Interviewer: How does a small protein grip a surface that combines oily helices, an exposed strand and charged loops? That is the problem posed by this JmjC domain-containing protein from Bdelloidea.

Target sequence: MSVAKCFTDFHIDMGGSSVWYHLLKGKKVFWLIPPTESHLRLYEEWILSGRQNECFFADLCSSNDCQMIILEPGWTFFLPSGWIHGVYTMEDSLVFGGNFLHSFKIPMQIQVWTIERKVRVPDRFRYPYFIESMWYVIQRYVHCLTGITHIADDW

Starting minibinder: GPSLREFVYNFLDLLHDHGILSDRQYDRVRRYFDRLDRDGGFDRYDPRERPLLIDPDEKPDIYLFAPNGDSRRIDERGRVYRRRHR

Predicted structure:
């Protein structure tokens, strides 16, 4: 449940997770900036500067690089890994959705994880078991190449 | 796109470069895959038997789905691709 007239400042979802949202009631506006190398560098610098109260992140980017969408009731929205976004809730809103890590987005997820480490995001706001998930991916590669299901825990 | 071998080694390098794998962990994992490669493991790989669900060329696009089934895809340059669902 989101309260009308509330702005959530620009951010990247934890661990570079992808997101799906289904808006049941209300109206939300999203500003969306793609996770290019230059945009991610600007994002890191913007967070580290501490000037978020003074500087709207999209103003640091070309106007052509920022997309705006309006999410209305009944619409489903998929946001992939790494997209920098700000959210304005125009009307009291009810959303159903979730965050997830995606095997197709591992490099972006690792890049976002590193940014979060550099800017010192508190652990409770970071994606749980992220490091363990990377070890699972390694084990998955071994299984696919060899058929071996489990590798010794001493790695 | 990159070969499977290149993809796996780039992934290991990425984990090491970002501090997810320590030097010791990286050395152990790297040596394991080096032995596997010498034994022909990458060349014997059959994606039909044990598929890797990896798409290194996957694009970071946004999708919107309307209640009537219409959809939009927005690419990273802001181009909008609409699909009408009937």
């Amino acid at each position: 449940m989101s309260v009308a007239k509330c702005f959530t400042d620009f951010h990247i979802d934890m661990g570079g997770s992808s997101v799906w949202y289904h808006l049941l009631k209300g109206k939300k506006v999203f500003w969306l900036i793609p996770p290019t190398e230059s945009h991610l560098r600007l994002y890191e610098e913007w967070i580290l500067s501490g000037r978020q109260n003074e500087c709207f992140f999209a103003d640091l980017c070309s106007s052509n690089d920022c997309q705006m969408i309006i999410l209305e009731p009944g619409w489903t929205f998929f946001l992939p890994s790494g997209w920098i976004h700000g959210v304005y809730t125009m009307e009291d809103s009810l959303v159903f959705g979730g965050n997830f890590l995606h095997s197709f987005k591992i490099p972006m997820q690792i890049q976002v994880w590193t940014i979060e480490r550099k800017v010192r995001v508190p652990d409770r706001f970071r994606y749980p078991y992220f490091i363990e998930s990377m070890w699972y991916v390694i084990q998955r590669y071994v299984h696919c190449l060899t058929g071996i299901t489990h590798i010794a825990d001493d790695w | 796109g990159p070969s499977l071998r290149e993809f796996v080694y780039n992934f290991l390098d990425l984990l090491h470069d970002h501090g997810i794998l320590s030097d010791r962990q990286y050395d152990r994992v790297r040596r394991y895959f080096d032995r596997l490669d010498r034994d022909g493991g990458f060349d014997r790989y059959d994606p039909r038997e044990r598929p890797l669900l990896i798409d290194p060329d996957e694009k970071p696009d946004i999708y919107l789905f309307a209640p009537n089934g219409d959809s939009r895809r927005i690419d990273e340059r802001g181009r909008v691709y609409r699909r009408r669902h009937r």

Designer: The starting binder lays two helices against the target's hydrophobic helices and pairs a strand with target residues T76 to F78. Every structure here is computed, and each effect reflects how a predicted interface scores, not a measurement.

Interviewer: What happens with the binder edits V29G and K59M?

Designer: The predicted effect is strongly negative, and the model cannot place the binder reliably. V29, in the second helix, originally touches target W135 and W155, while loop residue K59 makes a backbone hydrogen bond to target K105. Glycine may both remove packing and loosen the helix, but the edits are not separated.

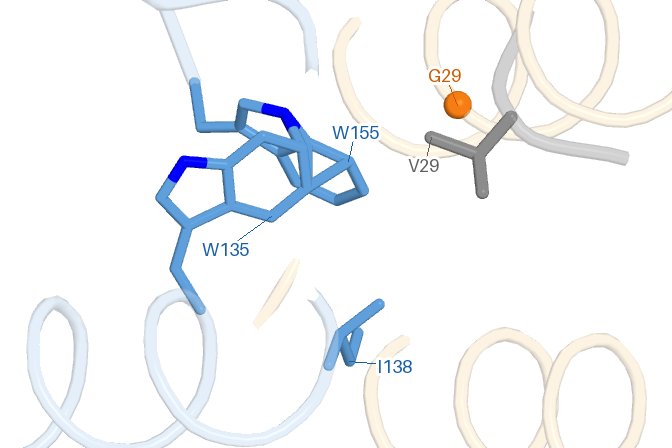
V29G near target W135, I138 and W155, with the old side chain gray, the new one orange and target residues blue. Here and below, any dashes link polar atoms that lie close in one sampled model; the text counts only contacts that most of the models share.

Interviewer: How about L14V, L15F and E76I?

Designer: They underperform badly in silico, leaving no trustworthy complex. The first-helix leucines cover target P107, I110, M134 and I138, and loop residue E76 touches target P34. Shortening one leucine and enlarging its neighbour could spoil a close fit.

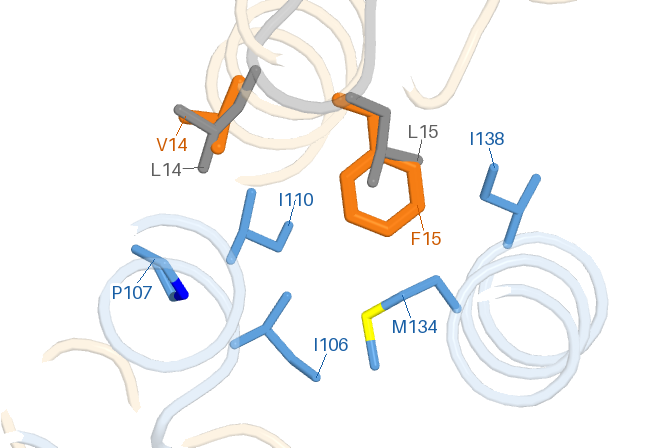
L15F and L14V beside target P107, I110, M134 and I138.

Interviewer: And F11M with F33M?

Designer: That pair is inferior by the score, and its placement is uncertain. The phenylalanines, one from each helix, share target I138 and Y141. Flexible methionine may fill this space less well than flat, rigid rings.

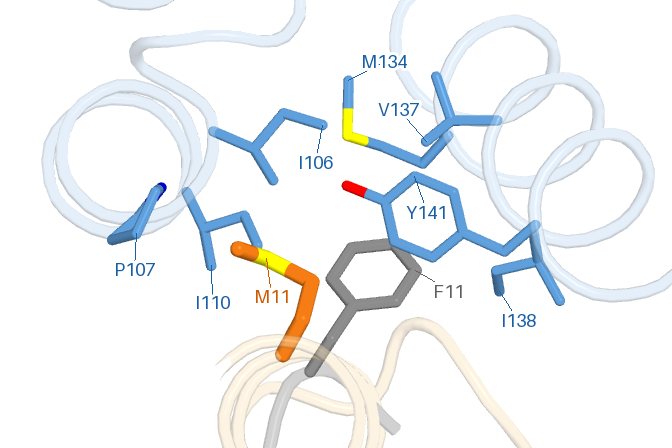
F11M among target I106, V137, I138 and Y141.

Interviewer: What do L4F, R50A and R72F do?

Designer: They are level by the score. In the first helix, F4 extends beyond target L145 to Y141 and C144. In a loop, A50 gives up arginine's hydrogen bonds to the backbone of target H143 and C144. Strand residue 72 keeps touching target W75. Gains and losses may cancel, and the starting binder remains the working design.

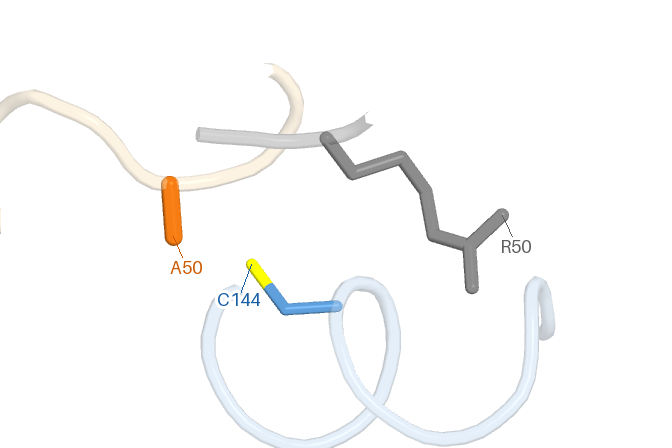
R50A beside target C144, with the old binder overlaid on the new pose.

Interviewer: What about A66G and E76D?

Designer: The predicted effect is neutral, so neither is kept. The shorter side chains largely lose contact, strand position 66 with target W75 and position 76 with target P34. Those contacts appear dispensable.

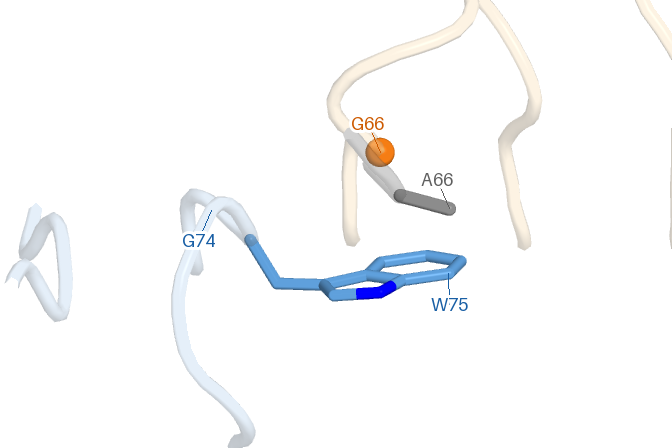
A66G near target G74 and W75.

Interviewer: Now F7R, G41R and E76D?

Designer: This step outperforms in silico, and all three enter the working design. Loop residue R41 rests against target L145, which glycine hardly reached, presumably using arginine's hydrocarbon stem. R7 largely leaves target Y141, while binder L4 gains that contact. D76 only grazes target P34 and W83. No single edit can take the credit.

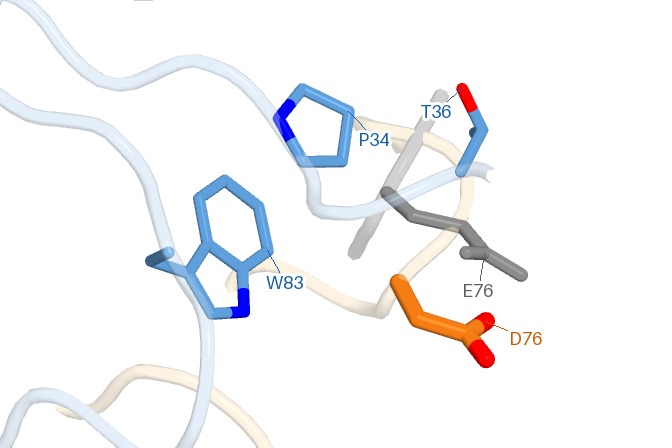
E76D near target P34, T36 and W83.

Interviewer: What comes of R7F with R50I?

Designer: The predicted effect is negative. Restored F7 scarcely meets target Y141, and I50 loses the backbone hydrogen bonds and only brushes target C144. Binder H18 also loses its packing against target T114. Since R50A was tolerated in an earlier combination, the missing hydrogen bonds may not be the whole explanation.

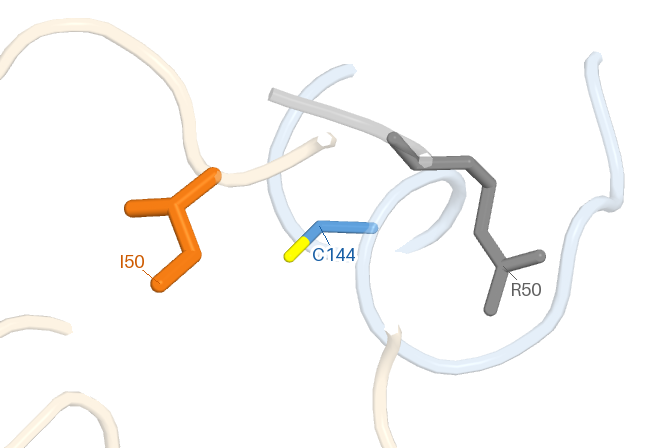
R50I beside target C144, with the old binder overlaid on the new pose.

Interviewer: And F42P, Y45F and A66E?

Designer: They are far inferior by the score. Loop positions 42 and 45 almost let go of target L145 and C144, respectively, while E66 still touches target W75. Binder L36 loses target L145 too, so proline may be reshaping the loop that covers this helix end.

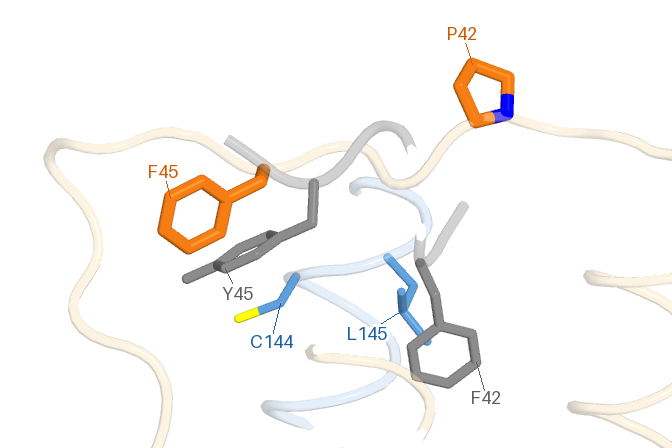
Y45F and F42P near target C144 and L145.

Interviewer: How do I20Y and F42W fare?

Designer: They underperform by a wide margin in silico, with no dependable docking. I20, in the loop between the helices, normally nestles among target I110, W113, I131 and M134, and F42 covers target L145. Both replacements are bulkier, so crowding is plausible.

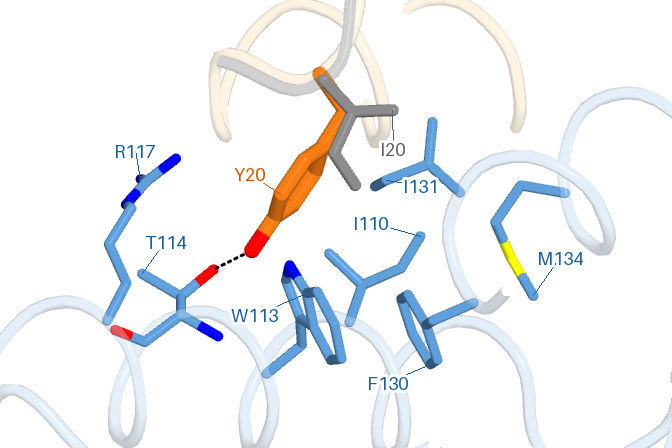
I20Y among target I110, W113, I131 and M134.

Interviewer: What about V29A and F42I?

Designer: The result is inferior by the score. A29 keeps target W155 but loses W135, whereas I42 still touches target L145. New hydrogen bonds elsewhere do not rescue it. Together with the glycine variant, this suggests position 29 needs enough bulk to reach both tryptophans, though neither variant isolates it.

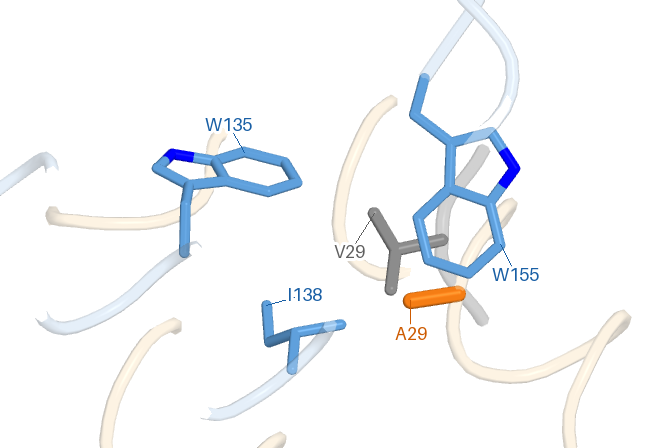
V29A near target W135, I138 and W155.

Interviewer: And the loop edits L21A, L53P and K59E?

Designer: They tie with the working design in silico and are dropped. A21 still touches target W135. P53 loses a backbone hydrogen bond to target S103, while E59 gains a salt bridge with target K105. These changes may offset one another.

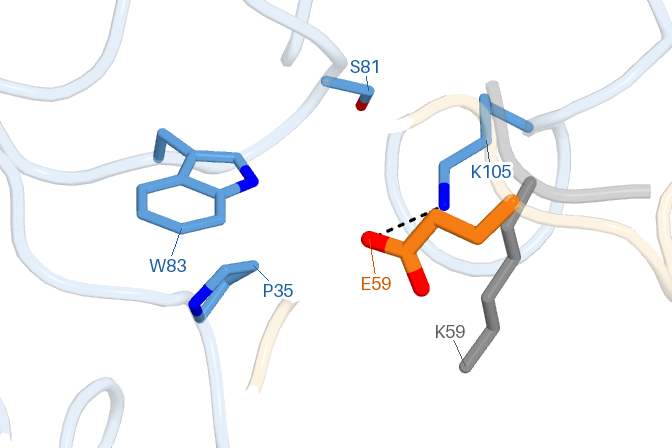
K59E near target K105, S81 and W83.

Interviewer: What follows from R28M and R41E?

Designer: The predicted effect is negligible, so both arginines stay. In the second helix, M28 retains target W155 but loses the hydrogen bond to the backbone of target D154. E41 mostly withdraws from target L145. Neither lost contact looks essential, although a new hydrogen bond from binder R50 may compensate.

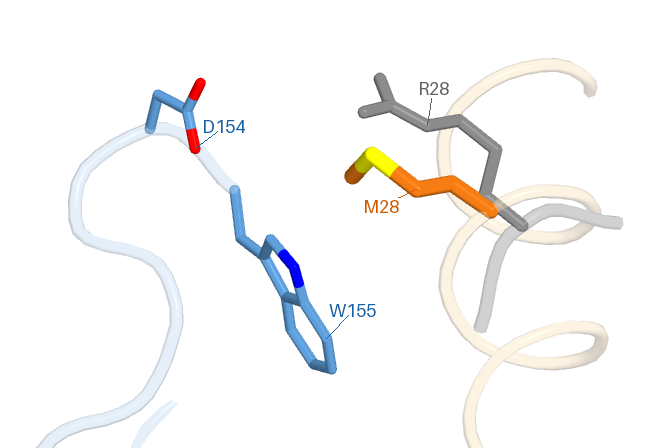
R28M beside target D154 and W155.

Interviewer: How do I54D and I62E compare?

Designer: They are superior by the score, and both join the working design. Loop residue D54 trades packing against target R140 and Y141 for a hydrogen bond to Y141. Strand residue 62 leaves target L32, F77, L79 and W83, settles against F78 and P80, and forms a salt bridge with K105. Specific polar pairings may outweigh the lost hydrophobic contacts, even with binder K59 now near that like-charged lysine.

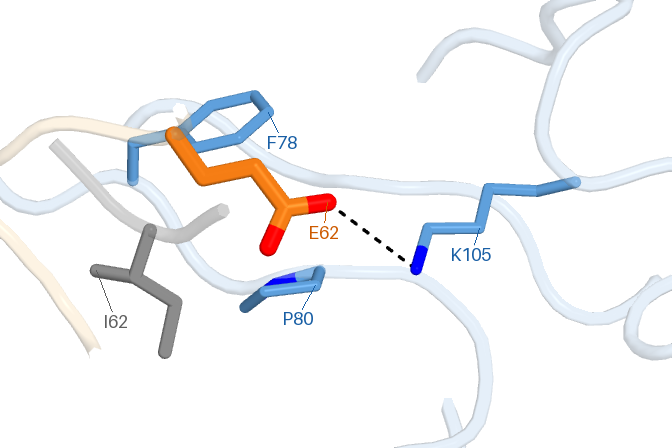
I62E near target F78, P80 and K105, with the old binder overlaid on the new pose.

Interviewer: What about L64F and F65Y?

Designer: These strand edits are equivalent by the score and are not kept. F64 adds target I69 to its contact with F77. Y65 shifts its packing from target T76 to F78 but preserves the backbone pairing with T76, which may matter more than the exact side chain.

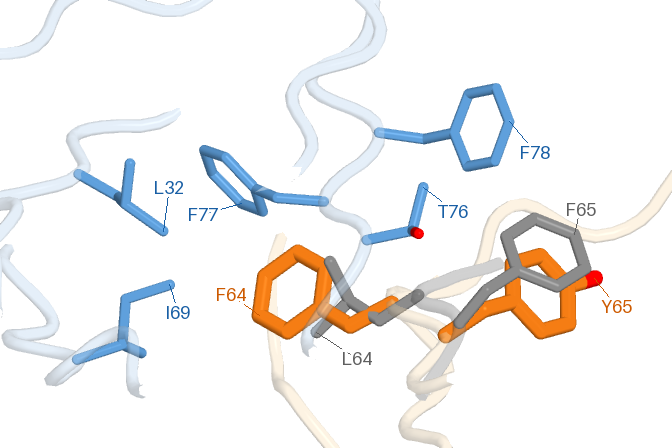
L64F and F65Y beside target I69, T76, F77 and F78.

Interviewer: And L15H with R82M?

Designer: The pair underperforms in silico. H15 keeps target I110 and M134 but loses I138, and a polar ring probably suits this oily patch poorly. Loop residue M82 just grazes target W75, where arginine had no stable contact. Binder F65 also loses its backbone pairing with target T76, which the local contacts do not explain.

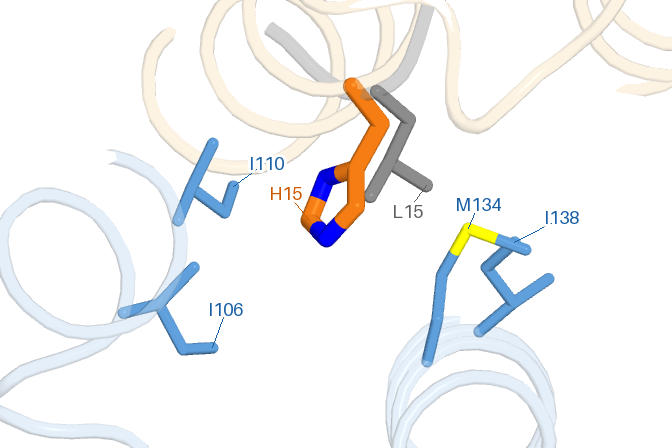
L15H among target I106, I110, M134 and I138.

Interviewer: Which design comes out best overall?

Designer: The one carrying F7R, G41R, I54D, I62E and E76D. It is far superior to the start by the score, with a confidently modelled interface.

Final sequence: GPSLRERVYNFLDLLHDHGILSDRQYDRVRRYFDRLDRDGRFDRYDPRERPLLDDPDEKPDEYLFAPNGDSRRIDDRGRVYRRRHR

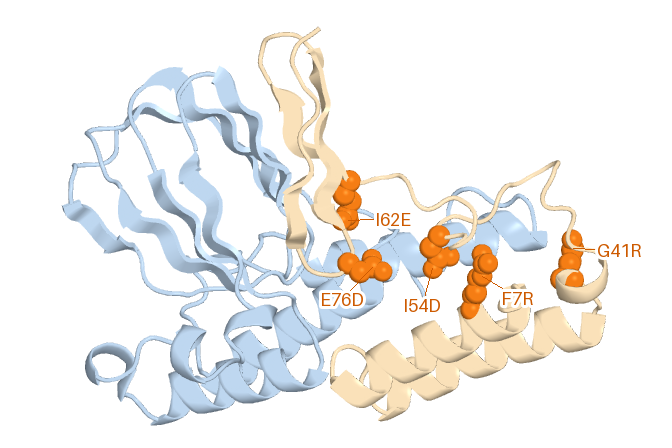
The final complex, with the target pale blue, the binder pale orange and side chains that differ from the start as orange spheres.

Interviewer: So what does this target want from a binder?

Designer: The predictions favor well-fitted hydrophobic side chains over the target's helices. Binder F11 and F33 supply rings against target I138 and Y141, while binder L14, L15 and I20 supply aliphatic packing around target I110 and M134. Binder V29 spans target W135 and W155, and binder F42 covers target L145.

Beyond that core, they favor backbone pairing between binder residue 65 and target T76, and acidic residues at binder positions 54 and 62, facing target Y141 and K105. Because the edits came in groups, individual preferences remain inferences. The combinations to avoid are those that shrink binder positions 14 or 29, swap the central rings for methionine, put aromatic or polar rings at 15 or 20, or replace F42.